# Editing a helical minibinder against a TetR/AcrR regulator

The target was a TetR/AcrR family transcriptional regulator from Actinomycetes: MSGNSDECRRLRGEGRSRPTRAQSQARTRTVLITTAKRLFLEDGYQATTLDKVAKAAGFTKGAVYSNFRTKDDLCLAVLDEIHAERAAEVAEIIAAPTAAARLKRMTEWAERVVGDPDWTQLELEFSVHARRDEHLRAELASRLADIAGMVGAALRATEDLDTPMPRAEAAVAVLALGVGLGLFRSIDPGIPVTGMISALRAIAGLSPNG

The starting design was a 67-residue minibinder: MSKKESKKEKKRKKLRKKIAKRLKKALKEYIEEALKKAEKTGDPEKARREIIYAPIVFSVFYLILTD

Modelled complex:
């Protein structure tokens, strides 16, 4: 299968001219996701249609349908993109050179991100909608299970400490805490994020203050 | 700083270093397992999501549990 390696090298922009069909579709997909993200966050899930996304992105309906069969598939991709953006932001925080800088930036990040009104409303709106669709429920359940697995794996770092609950239950509790705090903060941004840190430490088997 | 406070701080630093090492190892193992599962199932989009999300989840825990 050496042809795939040579094709990838060629596609990395060795001055080659036109993008392949796959590269052109990937670019279109990226623009559609970016455009849809803006519309979903500004107008909400229900008010946003594939037609509106196509018009705003400058593509035909056919180009949209070749990338996304339904508005729901597009919304899933938008949510994945939002999560990837938050992931990149945390990576920048970890890269900060001192513990003081990391703590300061993490606090500022959490204050901005946990309970963002537009994002929180989109996730809630889509979750309510998705309850009626077995495919969407399966997609959301799979994403939840993946994150819970990651949290559970991270919690094993304290596996030799006494913990208040089994690790699988702890993972779900951590996720529920984050979602719940986000909901409350979307209503009242004055609710602090620091209690979540203490709760997470307690779930991991650490004292709240260290 | 009292002797008891100094001893307590030393114990905390030792614990934080142990947790940090475990998190780095766990992240590596998680990514290796995710890639192996993706080869087995042939689902590259799921593997892509796991590779993006896992470093972030473990980094958040690193910050909270070691700082």
């Amino acid at each position: 299968m050496s042809g795939n390696s040579d094709e990838c090298r060629r596609l990395r922009g060795e001055g080659r001219s036109r993008p392949t069909r796959a590269q052109s579709q990937a670019r279109t997909r990226t623009v559609l996701i970016t455009t849809a993200k803006r519309l979903f966050l500004e107008d909400g899930y229900q008010a946003t249609t594939l037609d509106k996304v196509a018009k705003a992105a400058g593509f035909t309906k056919g180009a949209v349908y070749s990338n996304f069969r339904t508005k729901d598939d597009l919304c899933l991709a938008v949510l994945d993109e939002i999560h990837a953006e938050r992931a990149a932001e945390v990576a920048e925080i970890i890269a900060a050179p001192t513990a003081a800088a990391r703590l300061k930036r993490m606090t500022e990040w959490a204050e901005r991100v946990v309970g963002d009104p537009d994002w929180t409303q989109l996730e809630l709106e889509f979750s309510v909608h998705a309850r009626r669709d077995e495919h969407l429920r399966a997609e959301l359940a799979s994403r939840l299970a993946d994150i819970a697995g990651m949290v559970g794996a991270a919690l094993r770092a304290t596996e030799d400490l006494d913990t208040p609950m089994p690790r699988a239950e702890a993972a779900v509790a951590v996720l529920a805490l984050g979602v719940g705090l986000g909901l409350f903060r979307s209503i009242d941004p004055g609710i602090p994020v620091t209690g979540m840190i203490s709760a997470l430490r307690a779930i991991a088997g650490l004292s709240p203050n260290g | 700083m009292s002797k008891k406070e100094s001893k307590k701080e030393k114990k905390r630093k030792k614990l934080r270093k142990k947790i940090a090492k475990r998190l780095k190892k766990a992240l590596k193992e998680y990514i290796e397992e995710a890639l192996k599962k993706a080869e087995k199932t042939g689902d590259p989009e799921k593997a892509r999501r796991e590779i993006i999300y896992a470093p972030i989840v473990f980094s958040v825990f690193y910050l909270i549990l070691t700082d």

The site was a mostly helical face of the target. Hydrophobic residues such as Ile94, Met106, Met150, Val151, Leu155 and Leu200 lay among polar ones such as His83, Asp146 and Asp160. The binder met it with two helices, the second making most of the contacts.

Every structure and binding outcome here came from computation, with nothing measured experimentally. Each variant was built from the best design so far, called the reference, and compared with it.

## p.Arg12Leu/p.Ala26Trp/p.Tyr30Lys/p.Phe61Glu

The binder bearing these four edits was predicted to stick far worse than the starting design, and they were dropped. The variant could not be placed reliably on the target, leaving only the old contacts as clues.

The binder's Arg12 and Ala26 had been marginal, while Tyr30 had hydrogen-bonded to the backbone of target Asp146 and rested against Met150 and Ala153. Phe61, on the second helix, had nestled among target Val151, Ala154, Leu155 and Leu200. Burying a carboxylate in such oily surroundings is costly, so Glu61 was a plausible culprit, though it was never tested alone.

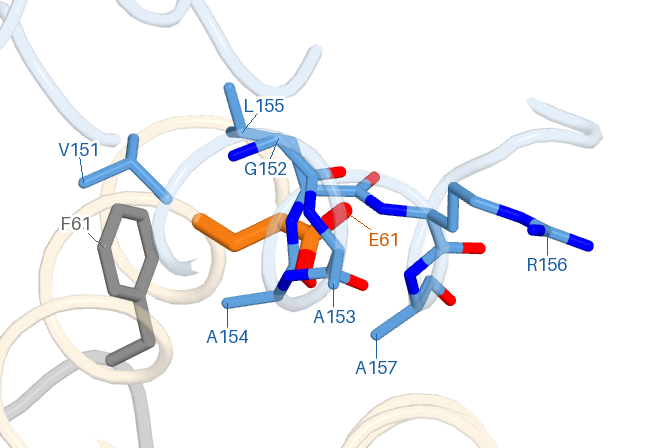
The p.Phe61Glu edit, laid onto the earlier design's pose near target Val151, Ala154 and Leu155, with the old side chain gray, the new one orange and target residues blue. Each close-up shows one of several predicted models, with close polar atoms joined by dashes; the text goes by what most predictions agree on, which may be fewer bonds.

## p.Lys18Met/p.Ala54Gly

Predicted binding deteriorated after this pair of edits, and the reference stayed. On the binder's first helix, Lys18 had formed a salt bridge with target Asp160, whereas neutral Met18 only grazed Asp160 and Ala157. On the second, Ala54 had rested against target Met150, which Gly54 scarcely reached.

Either loss could have mattered, as could glycine's tendency to loosen a helix. A new salt bridge from binder Glu45 to target Arg29 evidently did not compensate.

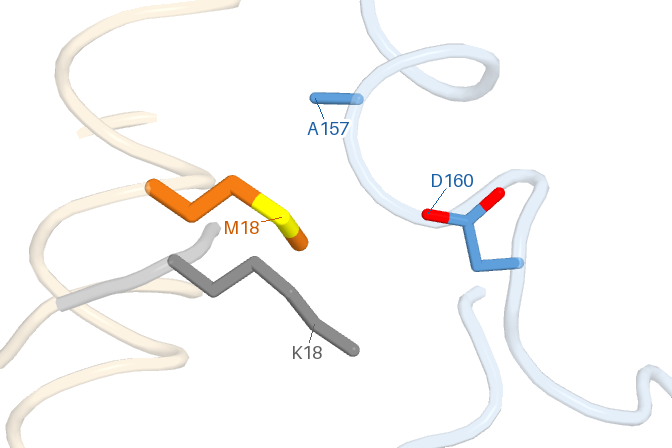
The p.Lys18Met edit beside target Ala157 and Asp160.

## p.Leu23Phe/p.Tyr53Ile

This variant was scored against the reference, and its predicted binding was judged worse, so neither edit was kept. Binder Phe23 met target Ala154 and Ala157 just as leucine had. Ile53 still touched target His83 and Met150 but lacked the hydrogen bond that tyrosine had made to His83.

Binder Ile19 also lost hold of target Thr158 and Leu206. The bulkier Phe23 may have nudged the first helix, or position 53 may have needed a large aromatic ring.

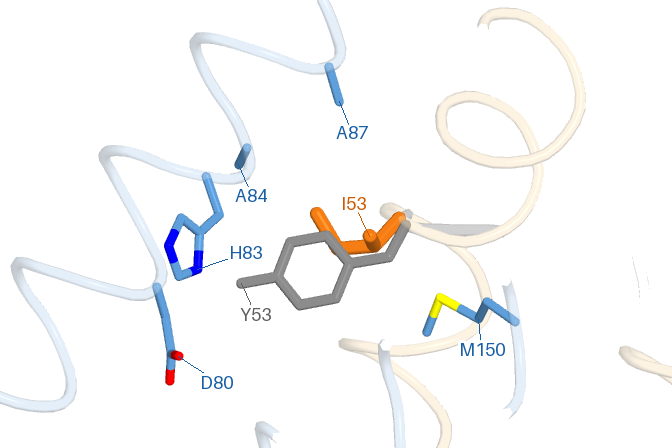
The p.Tyr53Ile edit near target Asp80, His83 and Met150.

## p.Ser59Asn

Against the reference, p.Ser59Asn likely won on predicted binding, and it was carried forward. Binder Asn59, on the second helix, leaned on target Ile94 as serine had, so its own contacts did not explain the gain.

The differences lay nearby. Binder Ile56 reached target His83, Tyr62 reached Ile94 and Leu63 reached Ile93, although binder Ile19 let go of Leu206. The second helix may have settled more snugly.

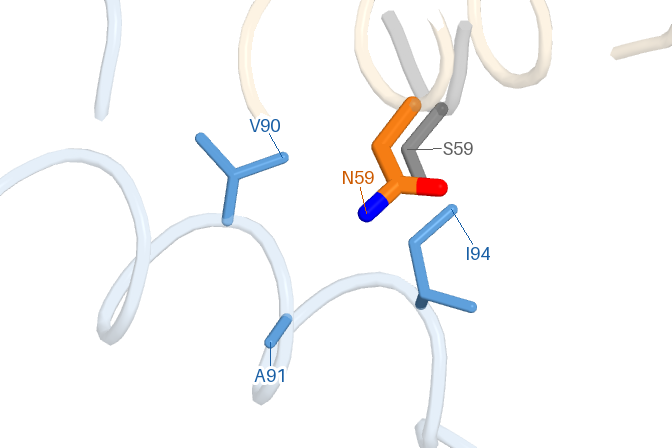
The p.Ser59Asn edit beside target Val90, Ala91 and Ile94.

## p.Arg12Phe/p.Tyr53Trp/p.Ala54Glu/p.Leu63Ile

Modelled engagement of the target persisted about unchanged with these edits, which were not adopted. Binder Phe12 gave up arginine's contact with target Gly210. Trp53 lost tyrosine's hydrogen bonds to target Asp80 and His83 but still covered His83, Ile147 and Met150. Glu54 pressed more closely on Met150 than alanine had, and Ile63 traded target Ile93 for Leu103 while keeping Ile94, Arg102 and Met106.

Set beside the isoleucine variant, this hinted that aromatic bulk at binder position 53 mattered more than hydrogen bonding, although gains and losses could have cancelled.

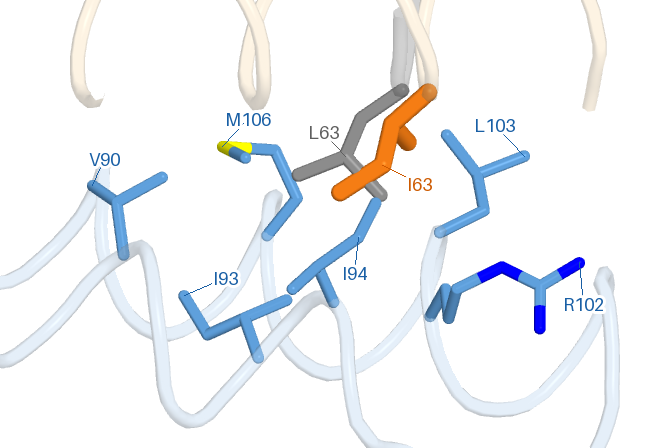
The p.Leu63Ile edit among target Ile93, Ile94, Arg102, Leu103 and Met106.

## p.Ile56Glu/p.Asp67Gln

The binder bearing these edits was expected to stick better than the reference, and both were kept. Binder Ile56 had lain against target His83 and Ala87. Glu56 preserved those contacts, added Arg86 and hydrogen-bonded to His83, while binder Tyr53 lost its own bond to that histidine. Glutamate plausibly suited this spot because it offers a short hydrocarbon stem and a polar tip.

At the binder's C-terminus, Asp67 had only brushed target Ala99 and Arg201, whereas neutral Gln67 settled against Leu103. Either edit could have supplied the gain.

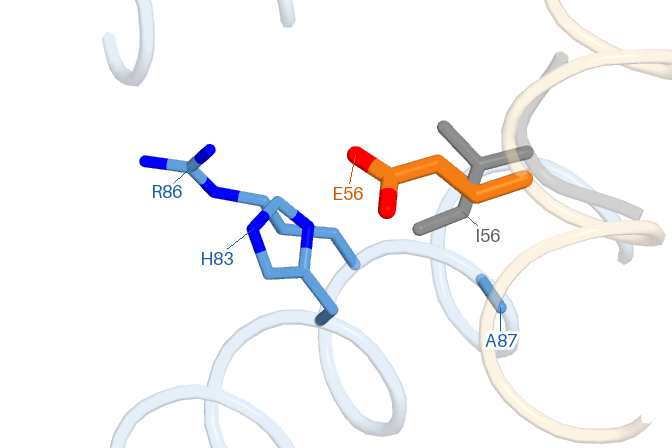
The p.Ile56Glu edit beside target His83, Arg86 and Ala87.

## p.Arg22Phe/p.Lys46Tyr/p.Ile52Met/p.Leu63Pro

Computed binding deteriorated sharply after these edits, with no dependable bound arrangement, and the reference was retained. Binder Arg22 had made a salt bridge with target Asp160 and a hydrogen bond to the Ala157 backbone, neither possible for a phenylalanine side chain. Lys46 had no lasting partner, and Ile52 had touched target Asp80, His83 and Ala84.

The strongest suspect was Pro63. Leucine there had sat among target Ile93, Ile94, Arg102 and Met106, and proline, lacking a backbone NH, could have distorted that end of the binder's helix.

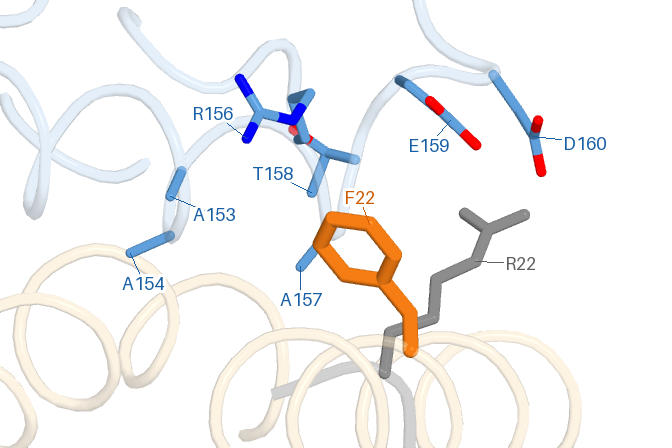
The p.Arg22Phe edit, laid onto the earlier design's pose near target Ala157 and Asp160.

## p.Leu15Gln/p.Ile64Met

When this variant was compared with the reference, its predicted binding was judged equivalent, and the edits were left behind. Binder position 15 remained peripheral, with glutamine skimming target Leu161 as well as Leu206.

Binder Met64 kept isoleucine's contact with target Leu200 and the backbone hydrogen bond to Arg201, though it no longer nestled against that arginine. Another hydrophobic side chain apparently served about as well here.

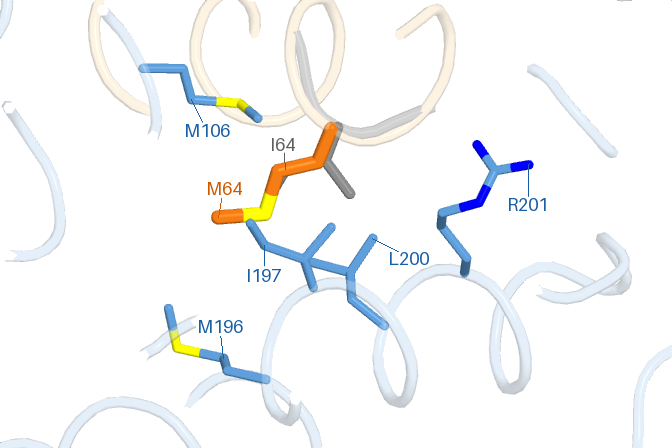
The p.Ile64Met edit near target Ile197, Leu200 and Arg201.

## p.Leu15Tyr/p.Leu23Phe/p.Val57Thr/p.Ile64Asp

Against the reference, this combination likely lost by a wide margin in predicted binding, and it was discarded. No trustworthy complex emerged.

Binder Leu15 had hardly met the target, and Phe23 had already appeared in a variant predicted to be weaker. The other edits brought polarity to hydrophobic contacts: Thr57 put a hydroxyl where valine had met target Met150 and Val151, and Asp64 put a charge where isoleucine had met Leu200. That charge may have been especially costly, but the edits could not be separated.

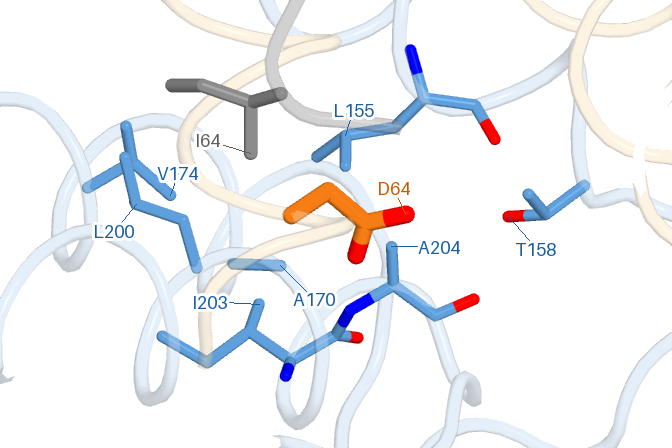
The p.Ile64Asp edit, laid onto the earlier design's pose near target Leu155, Leu200 and Ala204.

## p.Ala26Leu/p.Glu50Lys/p.Asn59Gly/p.Leu63Val

Predicted engagement of the target intensified, and this variant became the reference. Binder Leu26 reached target Arg156 and Ala157, where alanine had made no stable contact. Lys50 kept glutamate's contact with target Met150 while removing a negative charge close to Asp146, presumably easing repulsion.

The other two side chains shrank. Binder Gly59 only skimmed target Val90, Ile94 and Met106, and Val63 kept Arg102 and Met106 but released Ile93 and Ile94. Meanwhile binder Val60 shifted from target Val90 to Met106, and Tyr62 reached Arg102. Smaller residues may have let the helix reseat, though no single edit could claim the credit.

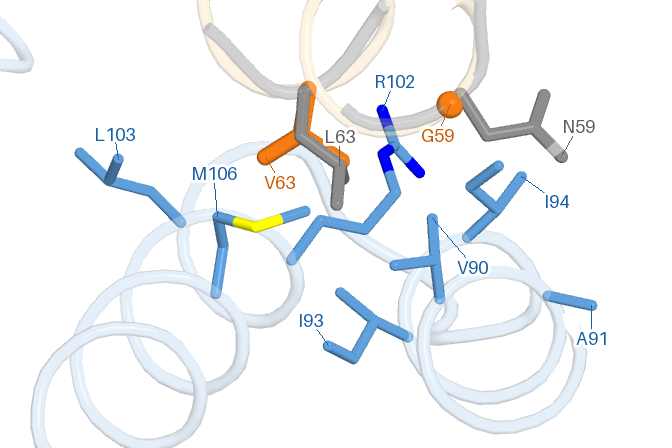
The p.Leu63Val and p.Asn59Gly edits near target Val90, Ile94, Arg102 and Met106.

## p.Arg22Asn/p.Ile52Thr

The binder bearing this pair was predicted to stick about as well as the reference, which stayed in place. Binder Asn22 lost the salt bridge to target Asp160 but still touched Ala157 and hydrogen-bonded to its backbone. Thr52 kept target Ala84 and lost His83. Both lost contacts seemed dispensable, unless the edits were masking each other.

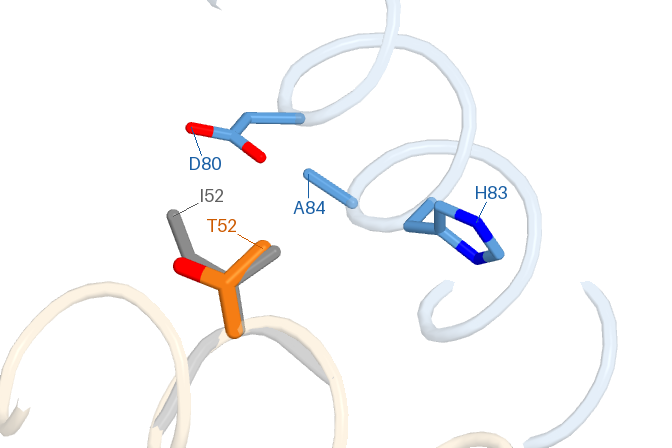
The p.Ile52Thr edit beside target Asp80, His83 and Ala84.

## p.Arg22Asn

Predicted binding remained comparable after p.Arg22Asn alone, and it was not adopted. Again the binder kept its hydrogen bond to target Ala157 and gave up the salt bridge to Asp160. That bridge apparently added little, perhaps because binder Lys18 also paired with Asp160 in the reference.

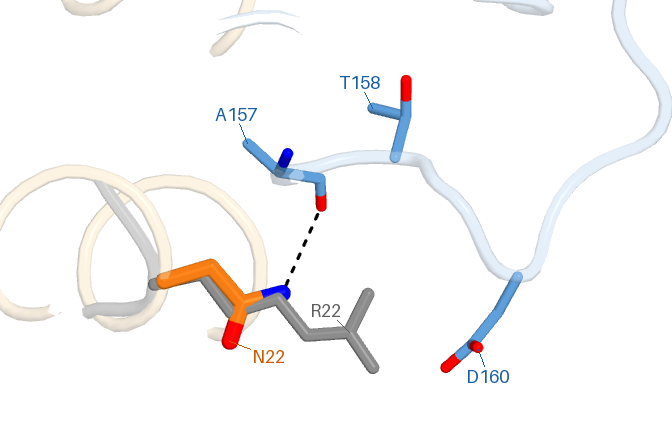
The p.Arg22Asn edit beside target Ala157, Thr158 and Asp160.

## p.Arg12Gln

The p.Arg12Gln variant was judged equivalent to the reference in computed binding, so arginine stayed. Both side chains merely grazed target Gly210, suggesting that this early position on the binder's first helix lay at the fringe of the interface.

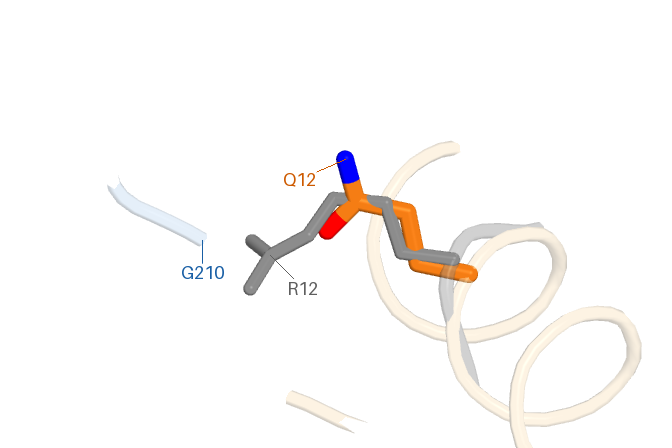
The p.Arg12Gln edit near target Gly210.

## p.Tyr30Glu

Against the reference, p.Tyr30Glu likely tied on predicted binding, and it was not kept. Binder Glu30 retained target Ala153 but lost tyrosine's contact with Met150, and binder Arg49 lost a hydrogen bond to target Ser142. The ring seemed expendable, possibly because several second-helix residues also covered Met150.

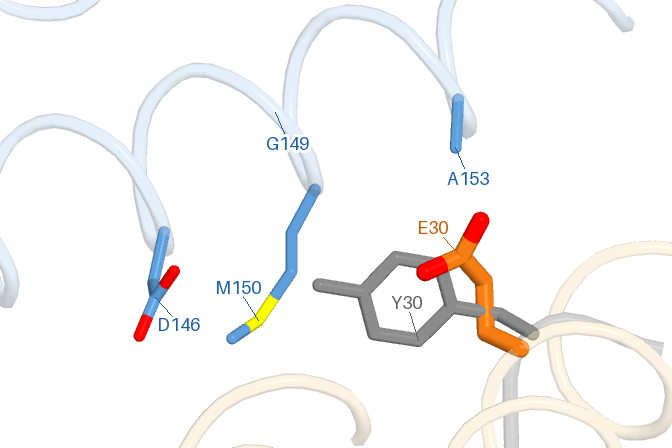
The p.Tyr30Glu edit near target Asp146, Met150 and Ala153.

## p.Ile52Thr

Modelled engagement persisted essentially unchanged with p.Ile52Thr alone, leaving the reference as it was. Binder Thr52 again held target Ala84 and released His83. Binder Tyr53 and Glu56 also met that histidine in the reference, which may explain the tolerance.

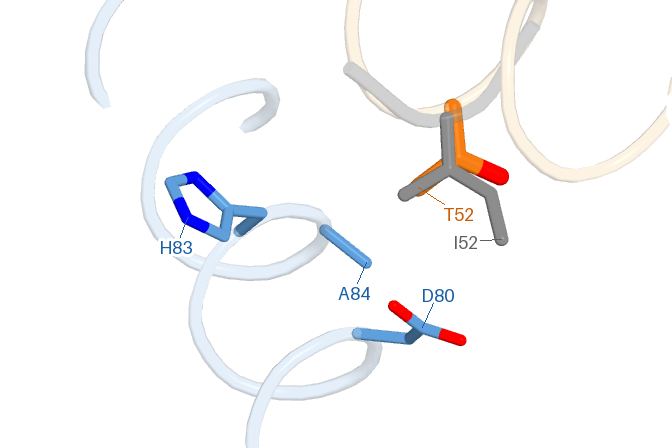
The p.Ile52Thr edit with target Asp80, His83 and Ala84.

## The resulting design

The best design overall had this sequence: MSKKESKKEKKRKKLRKKIAKRLKKLLKEYIEEALKKAEKTGDPEKARRKIIYAPEVFGVFYVILTQ

It differed from the start by p.Ala26Leu/p.Glu50Lys/p.Ile56Glu/p.Ser59Gly/p.Leu63Val/p.Asp67Gln. Its interface was modelled with confidence, and its predicted binding was far better than the starting design's.

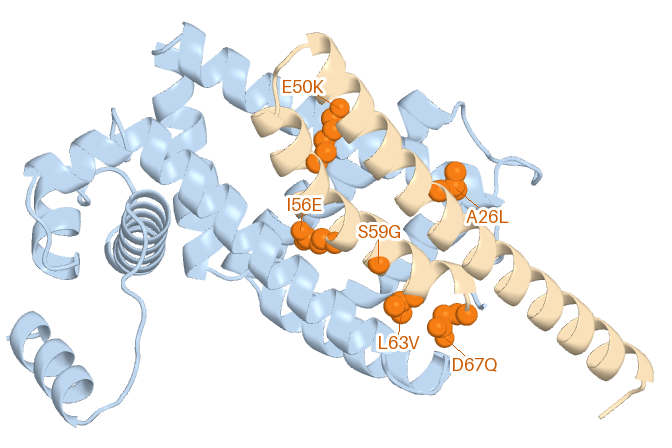
The final complex, with the target pale blue, the binder pale orange and side chains that differ from the start as orange spheres.

## What this target wants from a binder

The predictions favored a hydrophobic face along the binder's second helix. Val57, Phe58 and Phe61 covered the target from Met150 to Leu155, Val60 and Val63 met Met106, and Ile64 and Leu65 met the stretch from Ile197 to Leu206. On the first helix, Ile19, Leu23 and Leu26 extended that cover around target Ala157.

Around this core, the favored binder had an aromatic residue at 53, a glutamate at 56 bonding to target His83, a neutral glutamine at 67 and lysine in place of glutamate at 50, near target Asp146. Its Lys18 paired with target Asp160, and position 59 held glycine, after asparagine had outdone serine. Single edits at binder positions 12, 22, 30 and 52 showed room for polar replacements.

The predictions argued against acidic residues at binder positions 61 and 64, proline at 63 and, more tentatively, phenylalanine at 23 or glycine at 54. Each appeared only alongside other edits, so these cautions remain inferences from chemistry and computed outcomes.